User: The target is a DUF2591 domain-containing protein from Herbaspirillum: MSTDRELLEMAAKAARVFATKEDFAARGWEWKISDDTDFDATSGTLQGTYIWYGSNGEVGGTDRFDWDPLADDGDAFRLLRQVDYGLLVEDGVVKIMNKLGGCVFFADISGADEMSVIRRAITSAAAAKAWSLP
The starting minibinder is: MSREERFERAREIIEKMMPHESVLGSKGGDLASLLYGIRIGEMASERTKEEAREMLEEGVELAEEEEVLDPEDVEELKDLFDALIEAL

Structure prediction before any mutation:
């Protein structure tokens, strides 16, 4: 439980490292994600808030979301792309690769739920990226 | 030296490599990610330990050749990784 919380919190930091104000502006939205994320021990997810701002700067609305790349394929795939890594599965092993061909994370799949191991490898690689930044 | 102190010292040495992507490519980042994988215990199989040792050796050899790490840093980083891998 505490290991999963640490992974999710660190991976969320990595995802924010690649998001920019330019990305939001290019989408034509005046919204942002709250910097505060909360781990919900009951669901095992990180929870955050989307905040929409009106043209006058007032909050026009909010919405809560759950984020769990350890359990959700979509969250994991988006995370993989946000940290700009690739995925290679061969001979019972998952490797997470950077663009230079380096392997940044490596896990054995043997006998386990393959998708669960892949999601965890993606999340762990993203967390490692955030941990390695000053 | 405690386990956590070893991780922090290894991280400090690897951080010397990070500004030198032009000559080291991704080696600094690769080793930082590897260190984290060792820290969380997810690289415990003999296959992943062997891969870790190979990645370390390649990275520090290039860093020493490019004069990013001095020989003392290289020896210390190897000793730190050896201790951390043996504990897995």
């Amino acid at each position: 439980m505490s290991t999963d919380r640490e992974l999710l919190e660190m991976a969320a930091k990595a995802a924010r490292v690649f998001a920019t104000k330019e990305d939001f502006a290019a989408r034509g939205w005046e919204w942002k994600i709250s910097d505060d994320t909360d781990f919900d021990a009951t669901s095992g997810t990180l929870q955050g808030t989307y905040i929409w701002y009106g043209s006058n700067g007032e909050v026009g609305g909010t919405d809560r979301f759950d984020w769990d790349p350890l359990a959700d394929d979509g969250d994991a795939f988006r995370l993989l792309r946000q940290v700009d890594y690739g995925l290679l599965v061969e001979d019972g092993v998952v490797k997470i690769m950077n663009k230079l061909g380096g392997c940044v994370f490596f896990a054995d799949i043997s006998g386990a739920d393959e998708m669960s191991v892949i999601r965890r490898a993606i999340t762990s690689a993203a967390a490692a990226k955030a941990w390695s930044l000053p | 030296m405690s386990r956590e102190e070893r991780f922090e010292r290894a991280r400090e040495i690897i951080e010397k490599m990070m500004p030198h992507e032009s000559v080291l490519g991704s080696k600094g980042g690769d080793l930082a990610s590897l260190l984290y994988g060792i820290r969380i215990g997810e690289m415990a199989s003999e296959r992943t330990k062997e891969e870790a040792r190979e990645m370390l050796e390649e990275g520090v050899e290039l860093a020493e050749e490019e004069e990013v790490l001095d020989p003392e840093d290289v020896e210390e980083l190897k000793d730190l990784f050896d201790a951390l891998i043996e504990a897995l």
What is the site like?

Model: The target offers hydrophobic strand residues V93, V104, F105 and F106, a helix bearing A127, A128 and W131, and loops with Y85, D91, N98 and L100. Every structure and binding verdict here is computed rather than measured. The starting binder, which has no reliable placement on the target, is the first template, meaning the best design so far.

User: Does a candidate with R to D at position 11, G to I at position 25 and S to K at position 26 improve binding?

Model: No, it is a predicted regression. The mutations reverse a charge in the binder's first helix, enlarge a loop glycine and add a charge to helix 2. Neither version docks convincingly, so contacts offer no explanation.

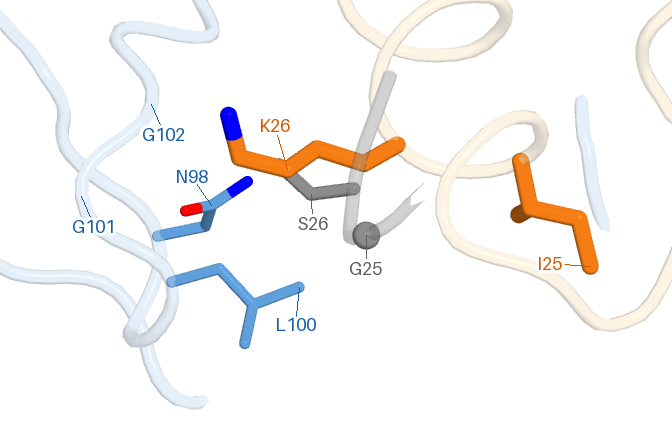
G to I at position 25 and S to K at position 26, old side chains gray and new orange, with target N98, L100 and G102 in blue. In every panel, a dashed line is a polar contact in that particular model; some don't hold up in repeat predictions, and the text doesn't count them.

User: Does R to F at position 39 make the binder weaker?

Model: Yes, it is modelled as weaker. An aromatic ring replaces a positive charge in helix 2, and the binder still finds no settled position.

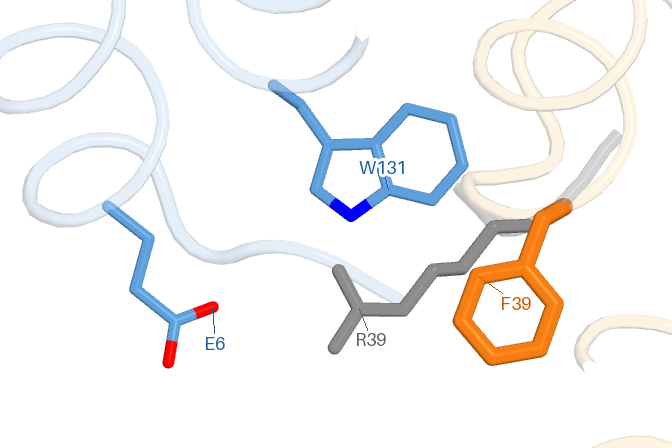
R to F at position 39, with target E6 and W131.

User: Tell me whether E to D at position 21, L to K at position 35 and Y to H at position 36 gain or lose affinity.

Model: Together they lose predicted affinity. A loop acid shortens and helix 2 becomes more polar, but the docking is too uncertain to suggest a cause.

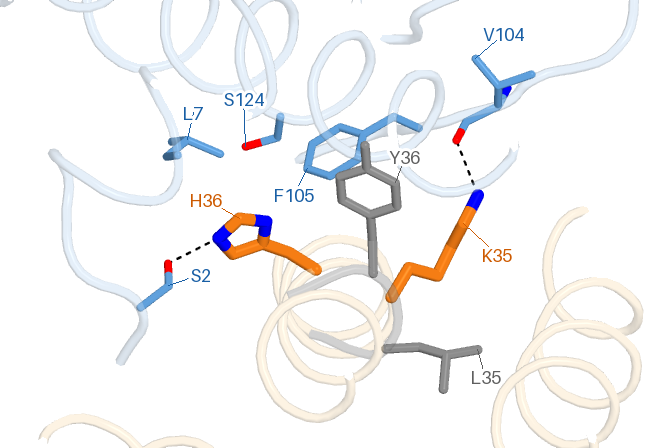
L to K at position 35 and Y to H at position 36, the old binder overlaid on the new pose, with target L7, V104 and F105.

User: Would you keep or drop R to Q at position 11?

Model: Drop it; computed binding suffers. Helix 1 loses a positive charge, with no trustworthy contacts before or after.

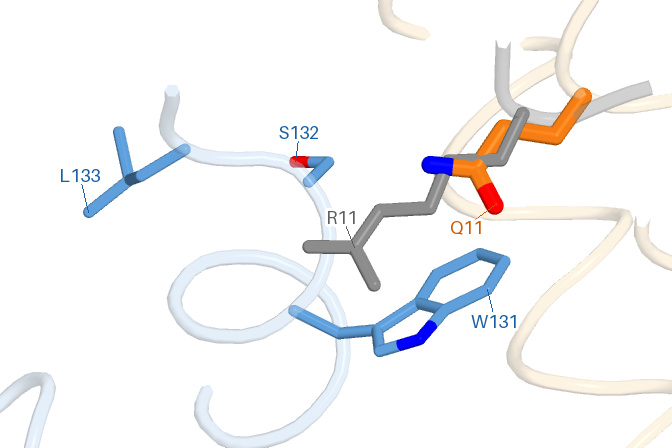
R to Q at position 11, with target W131, S132 and L133.

User: With L to D at position 35, R to M at position 47 and T to L at position 48, is the binder stronger or weaker?

Model: Weaker, by prediction. Helix 2 gains an acid and helix 3 two hydrophobic side chains, while the placement stays unresolved.

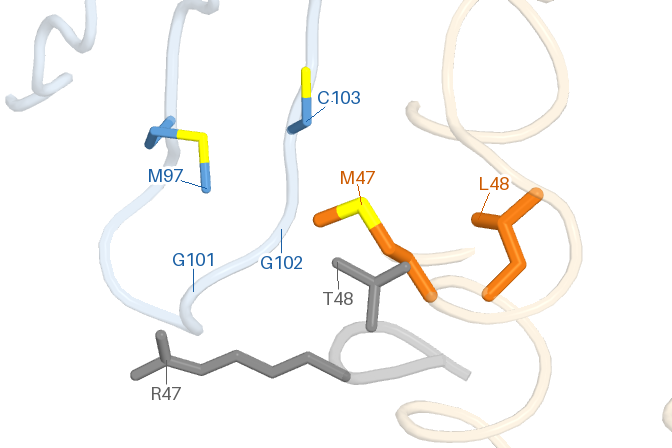
R to M at position 47 and T to L at position 48, the old binder overlaid on the new pose, with target M97, G102 and C103.

User: Is I to T at position 40 likely to hurt the interaction?

Model: Yes, it is expected to hurt. Threonine makes this helix 2 position smaller and more polar, but there is no dependable interface to interpret.

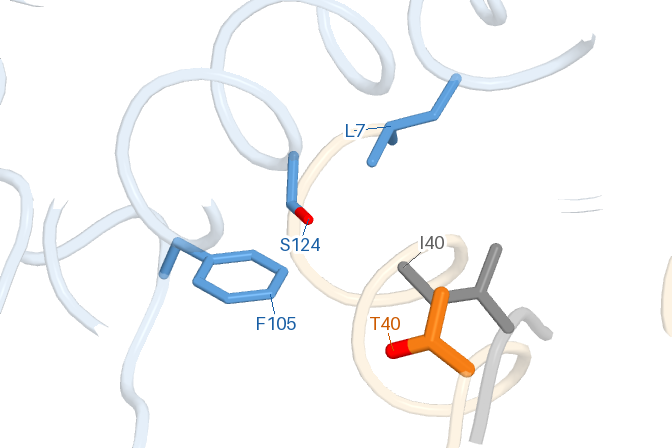
I to T at position 40, with target L7, F105 and S124.

User: Is Y to D at position 36 an improvement?

Model: No, predicted binding worsens. Helix 2 trades a broad ring for a short acid, perhaps losing useful packing surface, though neither pose is reliable.

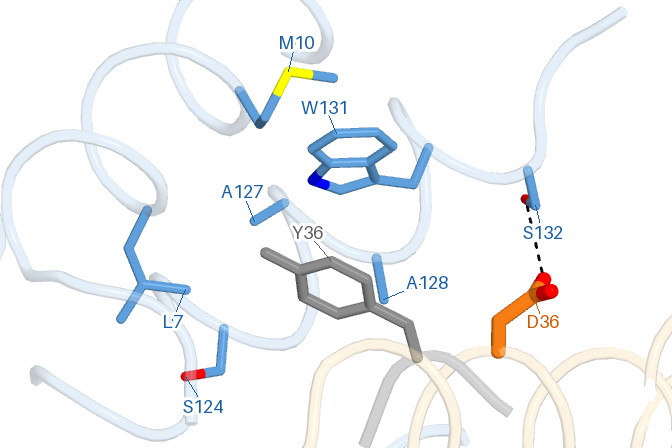
Y to D at position 36, with target A127, A128 and W131.

User: Does E to M at position 51 weaken binding?

Model: No, predicted binding is far stronger, and this candidate becomes the template. The previously unplaced binder now docks, with M51 in helix 3 resting against target V93 and F106. A flexible, nonpolar side chain probably suits this hydrophobic patch better than glutamate, whose charge is costly to bury.

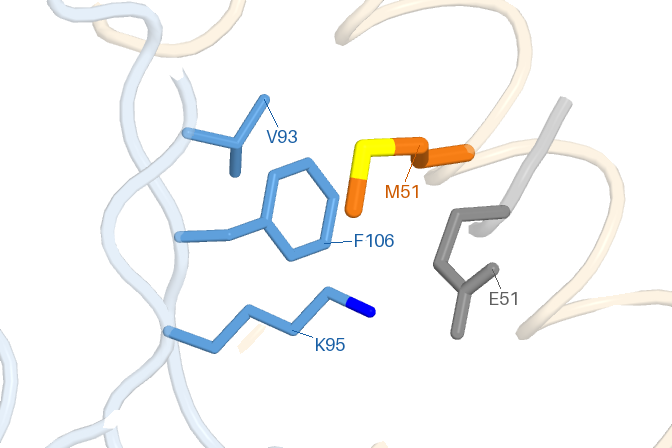
E to M at position 51, with target V93, K95 and F106.

User: Does M to R at position 43 gain or lose affinity?

Model: It loses a great deal of predicted affinity. The template's loop residue M43 lies against target F105 and F106, whereas arginine leaves the docking uncertain. Those rings probably favor an uncharged neighbor.

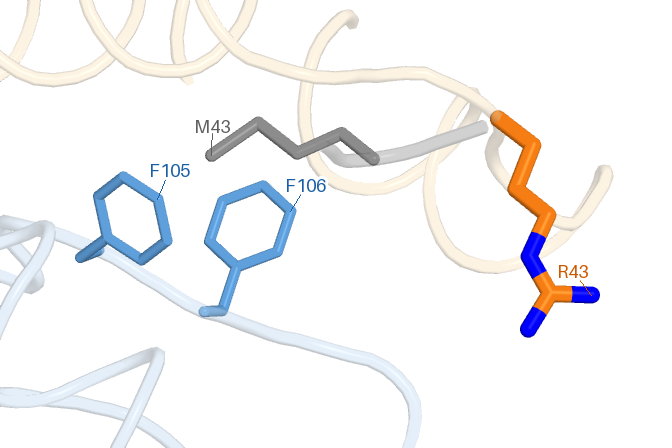
M to R at position 43, overlaid on the template's pose, with target F105 and F106.

User: Would you keep L to P at position 35?

Model: Drop it; modelled binding suffers badly. Binder L35 touches target W131, and with proline no clear pose remains. Proline lacks a backbone amide hydrogen, so it may distort helix 2 as well as remove leucine's packing.

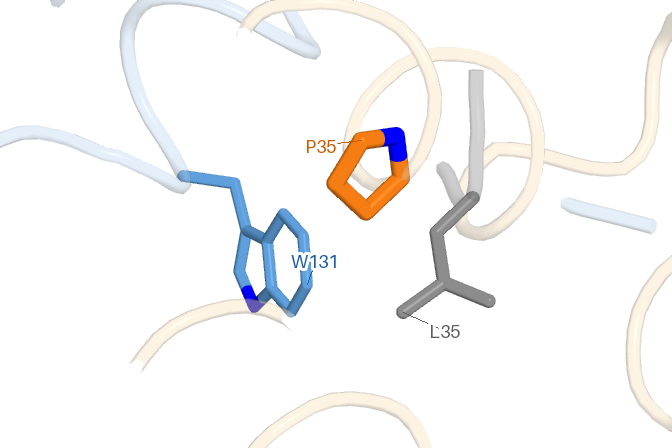
L to P at position 35, with target W131.

User: Would D to S at position 30 give a stronger or weaker binder?

Model: Neither; the prediction is comparable, so the template stays. In helix 2, D30 hydrogen bonds to target N98 and touches G102, while serine bonds to the target's C103 backbone instead. Binder M55 also gains contact with C103, but binder S26 leaves target L100, and binder I40 leaves target S2 and F105. These changes may cancel out.

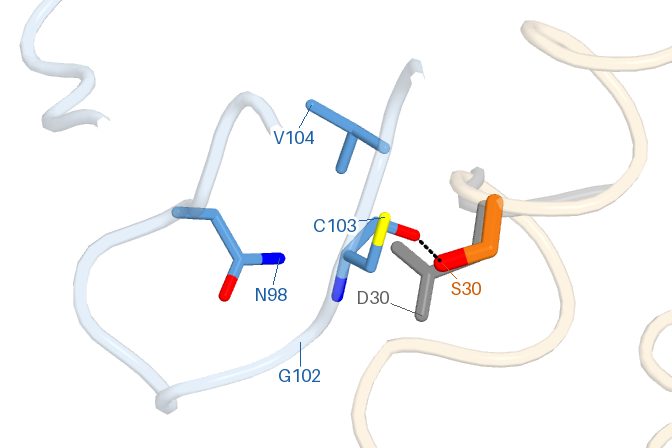
D to S at position 30, with target N98, G102 and C103.

User: Is combining R to L at position 11, D to S at position 30 and M to V at position 51 likely to hurt?

Model: Yes, the predicted loss is large, and the pose becomes unreliable. In the template, R11 lies against target W131 and bonds to its backbone, D30 bonds to target N98, and M51 covers target V93 and F106. Leucine's side chain cannot hydrogen bond, and valine has less reach than methionine. Serine alone is neutral, which casts suspicion on the other two mutations without separating them.

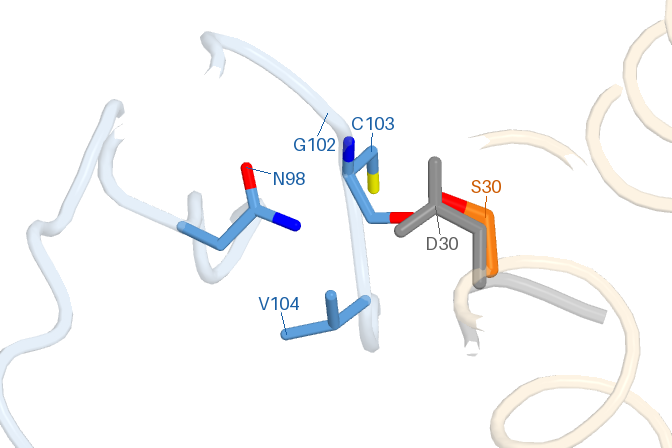
D to S at position 30, with target N98, C103 and V104.

User: Do A to W at position 32, I to A at position 40 and M to Y at position 55 improve binding?

Model: No, they bring a large predicted regression. In helix 2, W32 presses against target W131 and S132, which alanine only grazes, while A40 loses target F105 and just brushes S2. In helix 3, Y55 keeps target F106 and adds C103, and elsewhere binder E21 reaches target L100. With gains alongside losses, the contacts don't explain the drop or single out a mutation.

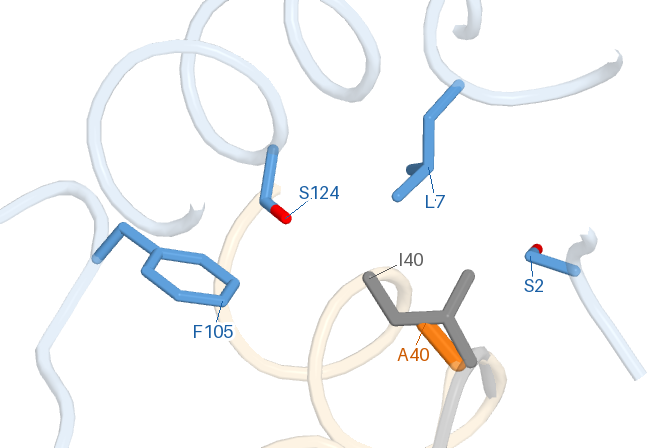
I to A at position 40, with target S2, L7 and F105.

User: Does D to E at position 30 make the binder weaker?

Model: No, it is modelled as stronger and becomes the template, retaining M51. The longer acid still touches target G102 but gives up the hydrogen bond to N98. Binder S26 also loses target L100, and binder I40 loses target F105. The contacts don't account for the gain, though glutamate's greater tendency to form helices might contribute.

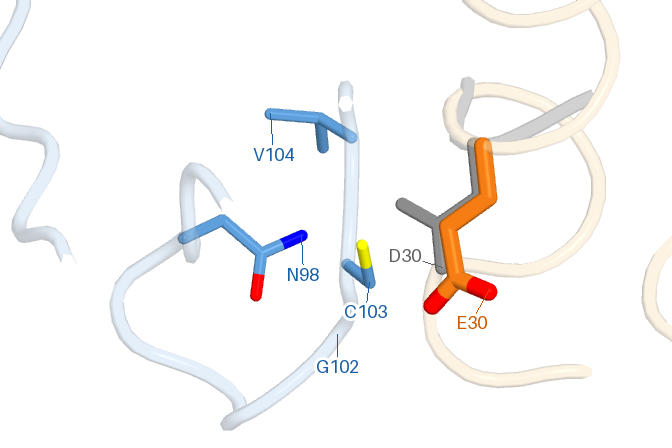
D to E at position 30, with target N98, G102 and C103.

User: Tell me whether G to E at position 29, A to M at position 32 and M to F at position 43 gain or lose affinity.

Model: They gain predicted affinity, and all three enter the template. Where glycine makes no lasting contact, E29 in helix 2 hydrogen bonds to target Y85 and N98 and touches V104. Binder M32 turns alanine's glancing contact with target W131 and S132 into packing, and F43 takes methionine's place against target F105 and F106.

Elsewhere, binder R11 gains a bond to the target's L133 backbone, and binder E21 and S26 meet target L100. Binder I40 loses target S2, and binder E42 loses its packing and salt bridge with target R120. New hydrogen bonds and fuller packing plausibly outweigh the losses, but no single mutation can take the credit.

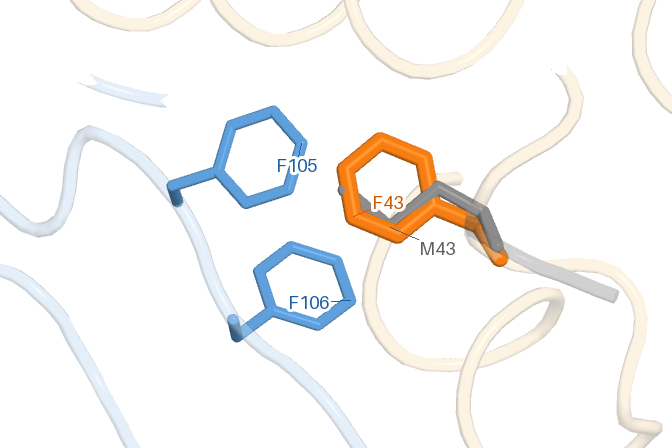
M to F at position 43, with target F105 and F106.

User: Would you keep or drop R to K at position 47?

Model: Either way; computed binding hardly shifts, so the template keeps arginine. Both side chains reach from helix 3 to hydrogen bond with the target's D91 backbone. Lysine loses the contact with target V93, which suggests that this packing matters little.

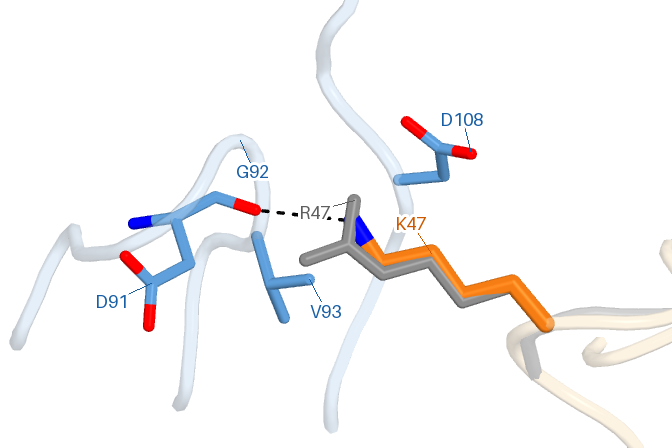
R to K at position 47, with target D91, V93 and D108.

User: Which design comes out best overall?

Model: The one carrying E29, E30, M32, F43 and M51, which has a confident modelled interface and is predicted to bind far better than the start: MSREERFERAREIIEKMMPHESVLGSKGEELMSLLYGIRIGEFASERTKEMAREMLEEGVELAEEEEVLDPEDVEELKDLFDALIEAL

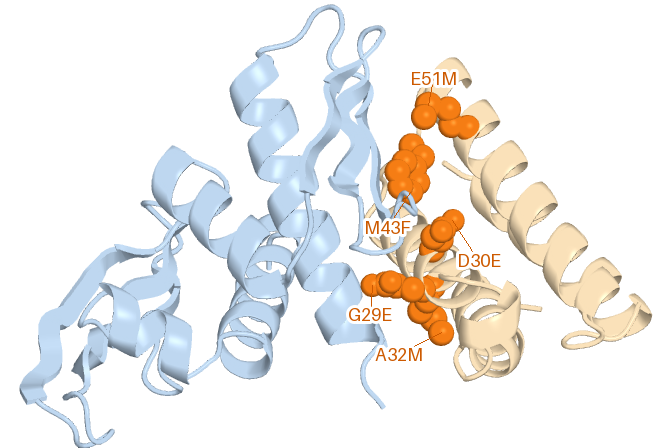
The whole final complex, target pale blue and binder pale orange, with side chains that differ from the start as orange spheres.

User: What does this target want from a binder?

Model: The predictions favor nonpolar cover over target V93, F105 and F106. Binder M51 has the clearest support, accompanied by methionine or phenylalanine at 43 and by L34, T48 and M55. Around target W131, they favor packing from binder M32, L35, Y36 and R39, with R11 bonding to the target's backbone.

At the target's loops, the favored design has glutamate at binder position 30, glutamate at 29 bonding to target Y85 and N98, and arginine or lysine at 47 for the target's D91 backbone. E29, M32 and F43 are supported only as a group.

The predictions argue against glutamate at binder position 51, arginine at 43 and proline at 35. They also caution against judging by added contacts alone, since a candidate can gain some and fare worse, or lose some and improve.